# Single substitutions in a minibinder against an Aquimarina lipocalin-like protein

The target was a lipocalin-like domain-containing protein from Aquimarina, and the sequence used may represent one domain of it.

Target sequence: MSKKLIVFVLITLHITFSCNTDDDVVGTINKTFIIGQWQLSSSTKNGTTIDLDTCDLMETYVFTNANKVSITLYTSNTSDVCEEDSKTTYDYTVTDTHLTISKHSTFVISTPNASTLILTSKSSSDTYINTYTRK

Starting minibinder, 84 residues: DALEAQIEAMIRYYEREFEEIDREERAIKARLASSEGEEHVKAYYELREVFRERRRLFRRFRRDLYGYLQYLPEEIRERYLALL

Modelled complex:
């Protein structure tokens, strides 16, 4: 094959398979990035900020290298003290653009800095944007 | 006395409200446990909302109770404070 054809094929393969190569690298980076503990810091519904209280802000995602994510929700008891209400563990996969939590949801993922995880999901006609901070 | 009767009626009102929230929460949790995908996500966000509703309801109950307690003898106040 000529040098021009090889360069064109490499450029085309790079463009066509850049997402695949970049997806593999970014997917590996995103999995390495998300492993750990994340705490809910804000939420919006259709662009409107949800007024999260103390117990809402304790919501925690824990991602493990074993492809498991645990989601822990908190609610208050009668003494107005936040207690763990539930802890549910799911399988997950992650790419450069999406987090899929099996049996739960697929999120559009954004990682604007080392300490911030943004998960966007839809519920019926509503769009939720949840922002988590690394713990 | 008439004041204690008012307090007891208020307590019964809040007991009914908490029972309704408890039923709603149980229904949401049942859907969460038995569903996947869109219905699961819907139940997840509904659960967050019902938790906030419960906390708001409790804060209203506490505020209303304190509003009555200031008119009671200290001995009687202690009996009602045990509800918090």
């Amino acid at each position: 094959m000529s040098k021009k054809l090889i360069v064109f094929v490499l450029i085309t393969l790079h463009i066509t398979f850049s997402c695949n190569t970049d997806d593999d690298v970014v997917g590996t980076i995103n999995k390495t990035f998300i492993i750990g503990q994340w705490q809910l810091s804000s939420s919006t519904k259709n662009g409107t900020t949800i007024d999260l209280d103390t117990c809402d802000l304790m919501e925690t995602y824990v991602f493990t290298n074993a492809n498991k994510v645990s989601i822990t929700l908190y609610t208050s008891n009668t003494s107005d003290v936040c207690e763990e209400d539930s802890k549910t563990t799911y399988d997950y996969t992650v790419t450069d653009t999406h987090l899929t939590i099996s049996k739960h949801s697929t999120f559009v993922i954004s990682t604007p800095n080392a300490s911030t995880l943004i998960l966007t999901s839809k519920s019926s006609s509503d769009t939720y944007i949840n922002t988590y901070t690394r713990k | 006395d008439a004041l204690e009767a008012q307090i007891e009626a208020m307590i019964r009102y809040y007991e009914r409200e908490f029972e309704e929230i408890d039923r709603e929460e149980r229904a949401i949790k049942a859907r969460l446990a038995s569903s996947e995908g869109e219905e699961h996500v819907k139940a997840y966000y509904e659960l967050r909302e019902v938790f906030r509703e419960r906390r708001r309801l409790f804060r209203r109950f506490r505020r209303d109770l304190y509003g009555y307690l200031q008119y009671l003898p200290e001995e009687i106040r202690e009996r009602y404070l045990a509800l918090l």

The site lay mainly on the target's strands and adjoining loops. It combined acidic residues (D53, D56, E59, D80, D85), nonpolar and aromatic surface (Y61, L73, Y90, H104, Y128) and small polar side chains. The binder engaged it chiefly through helix 2. All structures and effects described here were computed, not measured. Each candidate was compared with the parent sequence, meaning the best design up to that point.

## 1. K42S

Binder K42, in helix 2, only grazed target S123 and S124. Replacing it with serine left predicted affinity essentially unchanged, and the parent sequence was kept. The serine still brushed target S123, suggesting that the lysine's length and charge had contributed little.

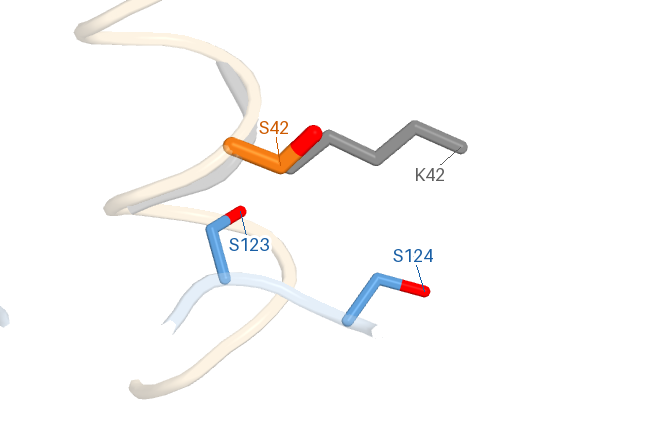
K42S near target S123 and S124, with the old side chain in gray, the new one in orange and target residues in blue. Throughout, dashed lines are the polar contacts of just the one model drawn; the text counts only contacts that most of the models share.

## 2. Y44D

This candidate put aspartate in place of binder Y44, a helix 2 residue that hydrogen-bonded to target E59 and Y61 and rested against E59, L73 and H104. Computed binding went down. The aspartate made only marginal contact with target H104, and binder H40 lost its hold on target Y90. The likely causes were removal of a space-filling ring and the placement of a negative charge near target E59.

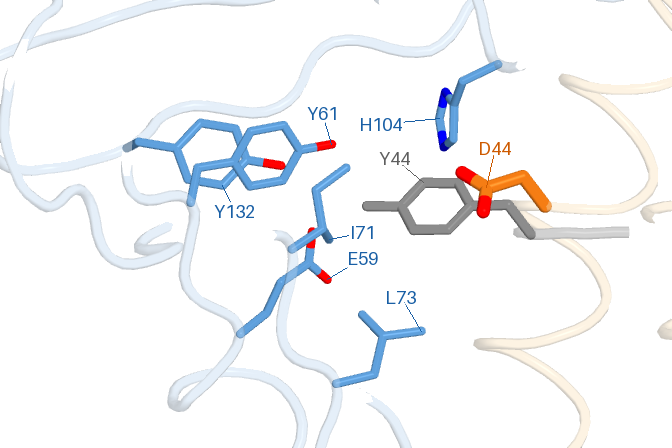
Y44D with target E59, Y61, L73 and H104.

## 3. F51N

Binder F51, which lay against target L73, T75 and D85 from helix 2, was changed to asparagine. Predicted affinity fell. The asparagine kept contact with target T75 and hydrogen-bonded to D85 but no longer reached L73, while binder R59 gained a salt bridge to target D53. These polar gains apparently could not make up for the lost nonpolar packing.

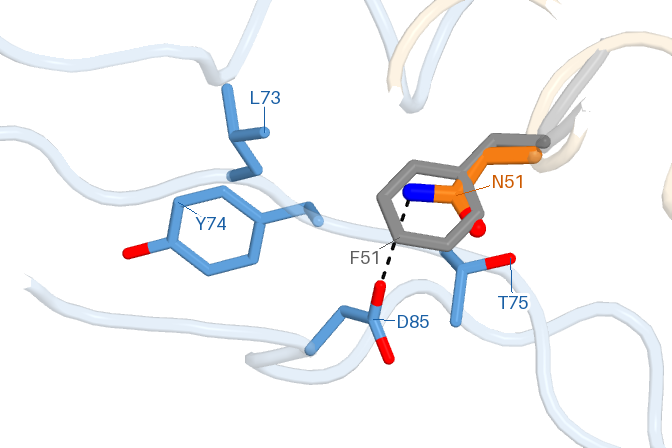
F51N with target L73, Y74, T75 and D85.

## 4. Y44T

Threonine was substituted for binder Y44, whose partners were target E59, Y61, L73 and H104. The result was a fall in predicted affinity. Like aspartate, threonine merely skimmed target H104, and binder H40 again parted from target Y90. Since a neutral residue also did worse, loss of the tyrosine's reach and hydrogen bonds explained both results better than charge alone.

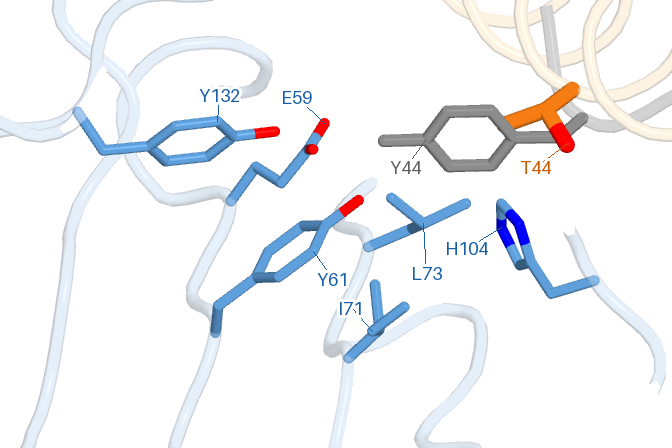
Y44T with target E59, Y61, L73 and H104.

## 5. G37P

Binder G37, in the loop before helix 2, formed a backbone-to-backbone hydrogen bond with target K103. With proline there, computed binding went down. That bond disappeared, the proline touched target H104 and S105 only lightly, and binder E36 and H40 lost contact with target K103 and Y90, respectively. Proline has a restricted backbone and no amide hydrogen, either of which could have disturbed the loop's fit.

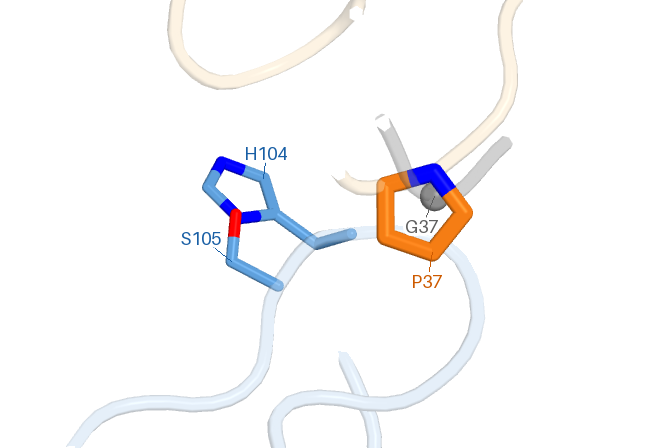
G37P with target H104 and S105.

## 6. E25D

In helix 1, binder E25 sat close to the similarly charged target D85 and was shortened to aspartate. Predicted affinity fell for this candidate. The like charges remained close, and binder Y44 no longer packed against target E59. The local contacts did not clearly explain the decline.

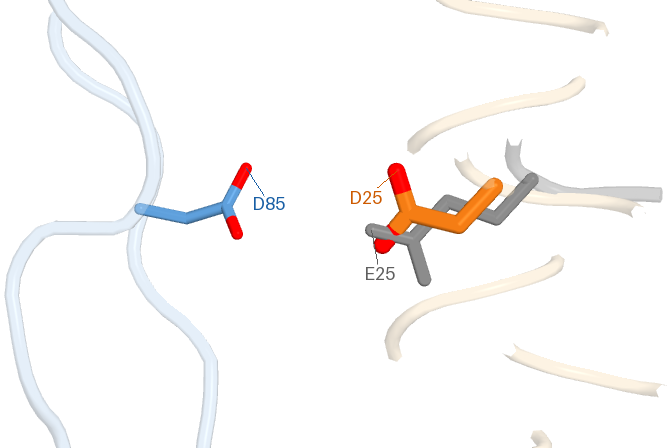
E25D with target D85.

## 7. E38R

Arginine reversed the charge of binder E38, which lay at the start of helix 2 in faint contact with target S124. Computed binding held steady, so the starting design remained the parent sequence. The arginine's contact with target S124 was equally faint, and neither charge appeared to have a partner.

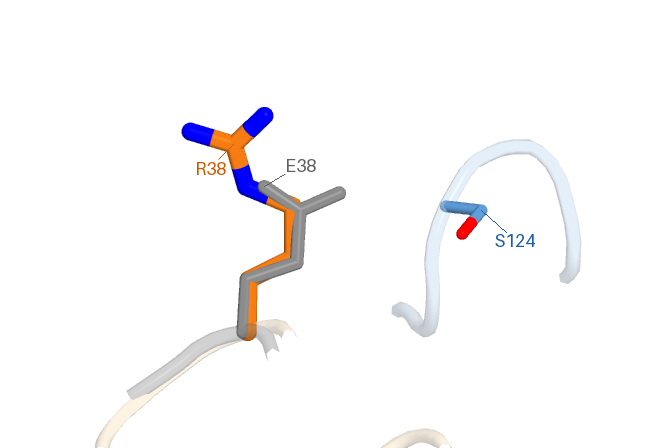
E38R with target S124.

## 8. V41L

Binder V41, in helix 2, packed against target H104 and S105 and was lengthened to leucine. Predicted affinity rose, and this candidate became the parent sequence. The leucine kept target S105 and exchanged H104 for S123. Its extra reach probably let it cover the surface between those serines more snugly.

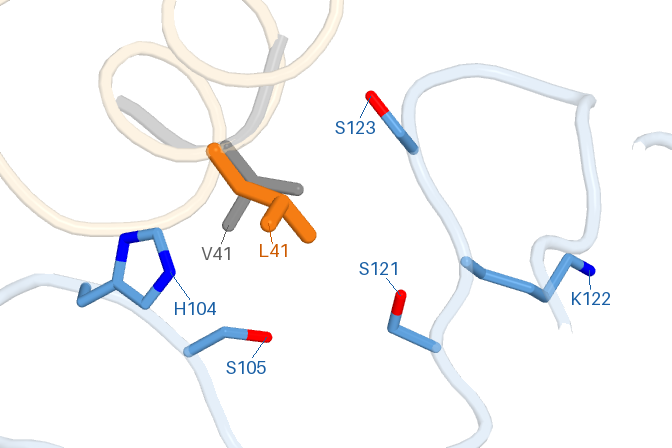
V41L with target H104, S105 and S121 to S123.

## 9. R52Y

On the V41L background, tyrosine replaced binder R52, a helix 2 residue that lay against target D56 and formed a salt bridge with it. Computed binding went down. The ring contacted target I50, L52 and D56, but the salt bridge was gone, as was a hydrogen bond from binder R48 to target Y132. Charge pairing seemed to matter more than broader packing at this acidic patch.

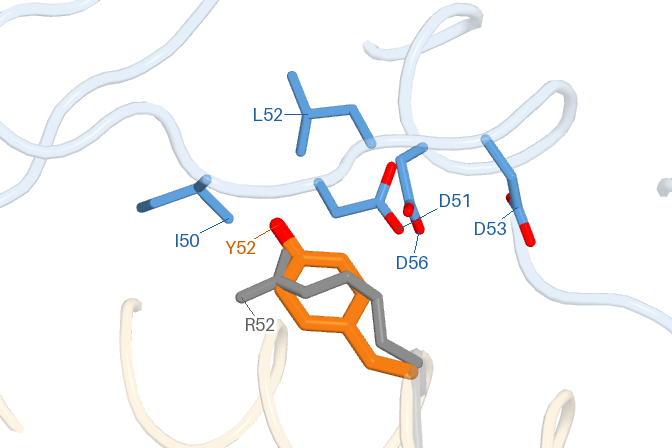
R52Y with target I50, L52, D53 and D56.

## 10. R55Q

Binder R55, in helix 2, formed salt bridges with target D53 and D56, hydrogen-bonded to T75 and touched C55. Glutamine made no clear difference to predicted affinity and was not adopted. It settled against target D53 and S76. Elsewhere, the backbone of binder L84 gained a hydrogen bond to target S79, and binder R62 lost its salt bridge to target D80. The new contacts may have offset the losses, or those bridges may have been worth little.

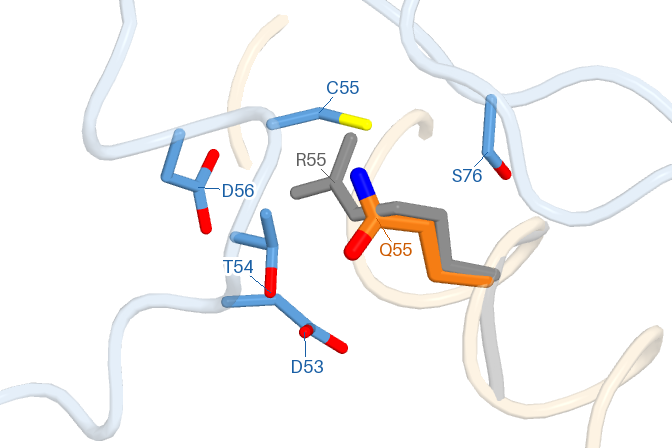
R55Q with target D53, C55, D56 and S76, the old binder overlaid on the new pose.

## 11. L84T

The binder's last residue, L84, scarcely reached target T78 and was changed to threonine. Computed binding stayed level, and leucine was retained. The threonine was just as peripheral. Binder R55 lost its salt bridge to target D56, again suggesting that this pairing was dispensable.

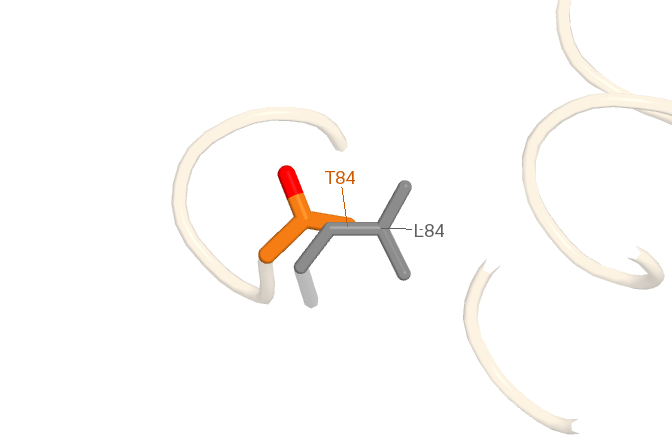
L84T, with no target residue near enough to be drawn.

## 12. E36D

Binder loop residue E36, which leaned on target K103, was shortened to aspartate. Predicted affinity was about the same, and the parent sequence stood. The aspartate still packed against target K103, so either acid length appeared adequate.

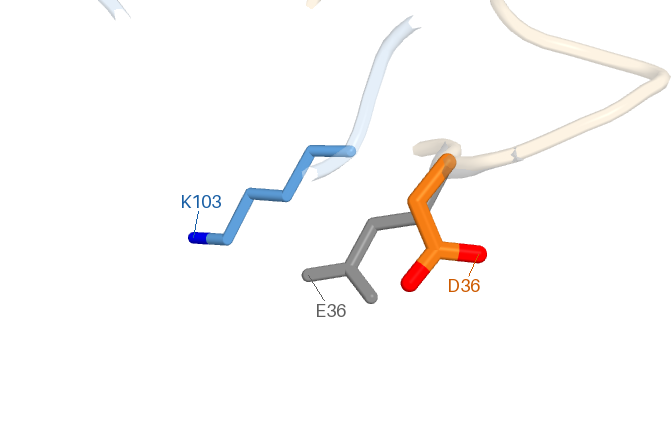
E36D with target K103.

## 13. S35N

In the same loop, asparagine replaced binder S35, which had made glancing contact with target K103. Computed binding showed no real change, and the substitution was set aside. The asparagine found no lasting partner. Binder H40 gained a hydrogen bond to target H104, and binder R55 traded a salt bridge with target D56 for one with D80, apparently without net benefit.

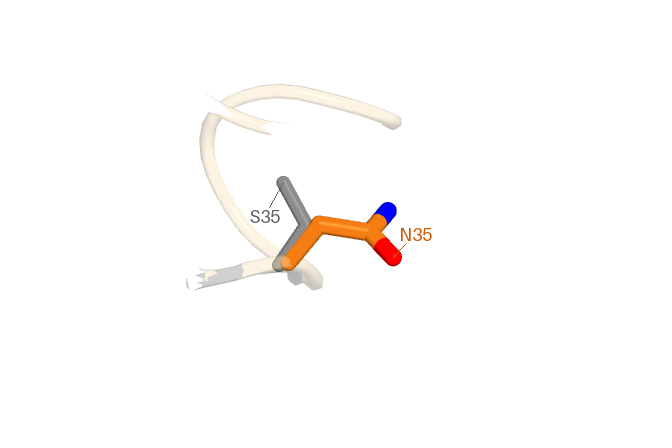
S35N, with no target residue near enough to be drawn.

## 14. F51L

Leucine was substituted for binder F51, whose ring covered target L73, T75 and D85. Computed binding went up, making V41L+F51L the parent sequence. The leucine kept the same partners, and binder R59 gained a salt bridge to target D53. That bridge had also appeared with F51N, so it was unlikely to be the whole explanation. A smaller residue may have fitted better here, provided it stayed nonpolar and still reached target L73.

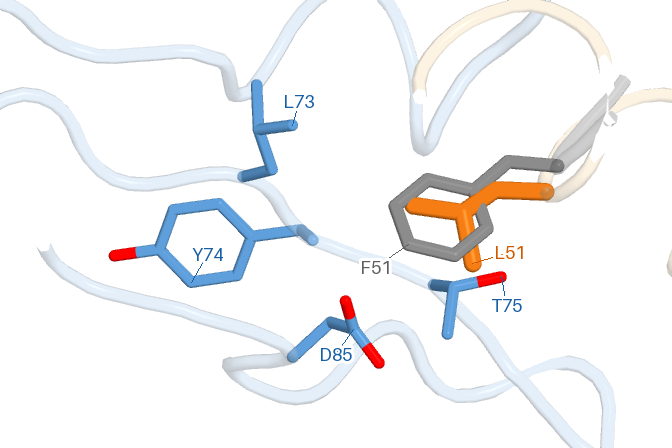
F51L with target L73, Y74, T75 and D85.

## 15. K42R

Binder K42, still only brushing target S123 and S124, was changed to arginine. Predicted affinity remained much as before, and lysine was kept. The arginine hydrogen-bonded to target S124, but a bond at the exposed rim competes with water and probably added little.

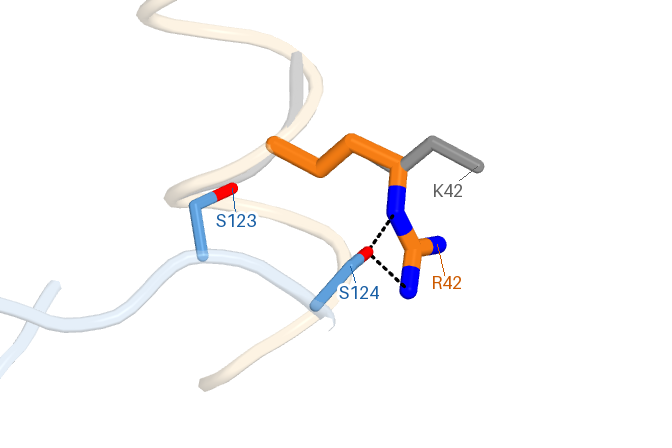
K42R with target S123 and S124.

## 16. L84I

Isoleucine replaced binder L84, which lay at the limit of contact with target T78. Computed binding did not move appreciably, and the parent sequence was retained. The contact remained marginal, as with threonine, suggesting that this side chain mattered little.

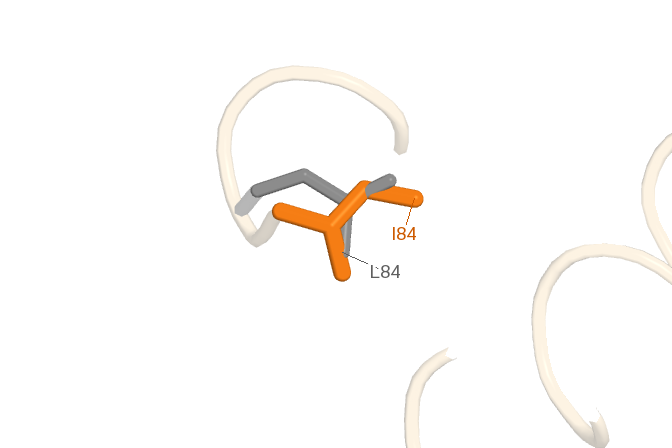
L84I, with no target residue near enough to be drawn.

## Final design and target preferences

The best design was V41L+F51L. Its predicted affinity was far above that of the starting design, and its interface was modelled with confidence.

Final sequence: DALEAQIEAMIRYYEREFEEIDREERAIKARLASSEGEEHLKAYYELREVLRERRRLFRRFRRDLYGYLQYLPEEIRERYLALL

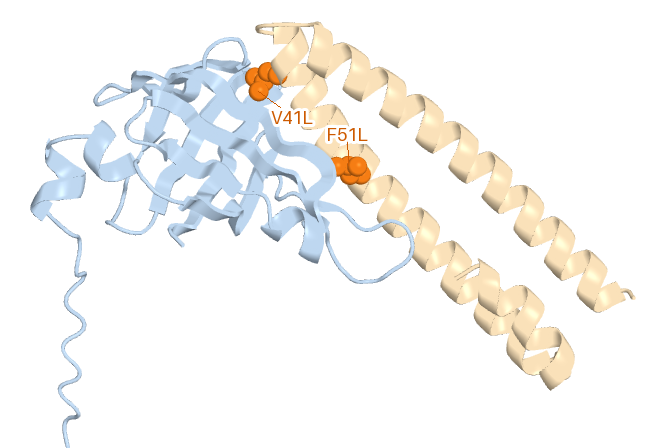
The final complex, with the target in pale blue, the binder in pale orange and the V41L+F51L side chains as orange spheres.

The predictions favored an interface carried by binder helix 2, with tyrosine at position 44 reaching target E59 and Y61. They preferred leucine at binder position 41, against target S105 and S123, and at position 51, against target L73, T75 and D85. They also favored binder R52 paired with target D56, and binder G37 for its backbone bond to target K103. Binder H40, Y45 and R48 supplied further hydrogen bonds, and K29, R48, R59 and R62 paired with target acids, although none of these was substituted.

Substitutions to avoid in the binder were short polar residues at 44, asparagine at 51, tyrosine at 52, proline at 37 and, for unclear reasons, aspartate at 25. Binder positions 35, 36, 38, 42, 55 and 84 tolerated the residues tried. Overall, the predictions favored refining nonpolar shape while preserving the central polar contacts.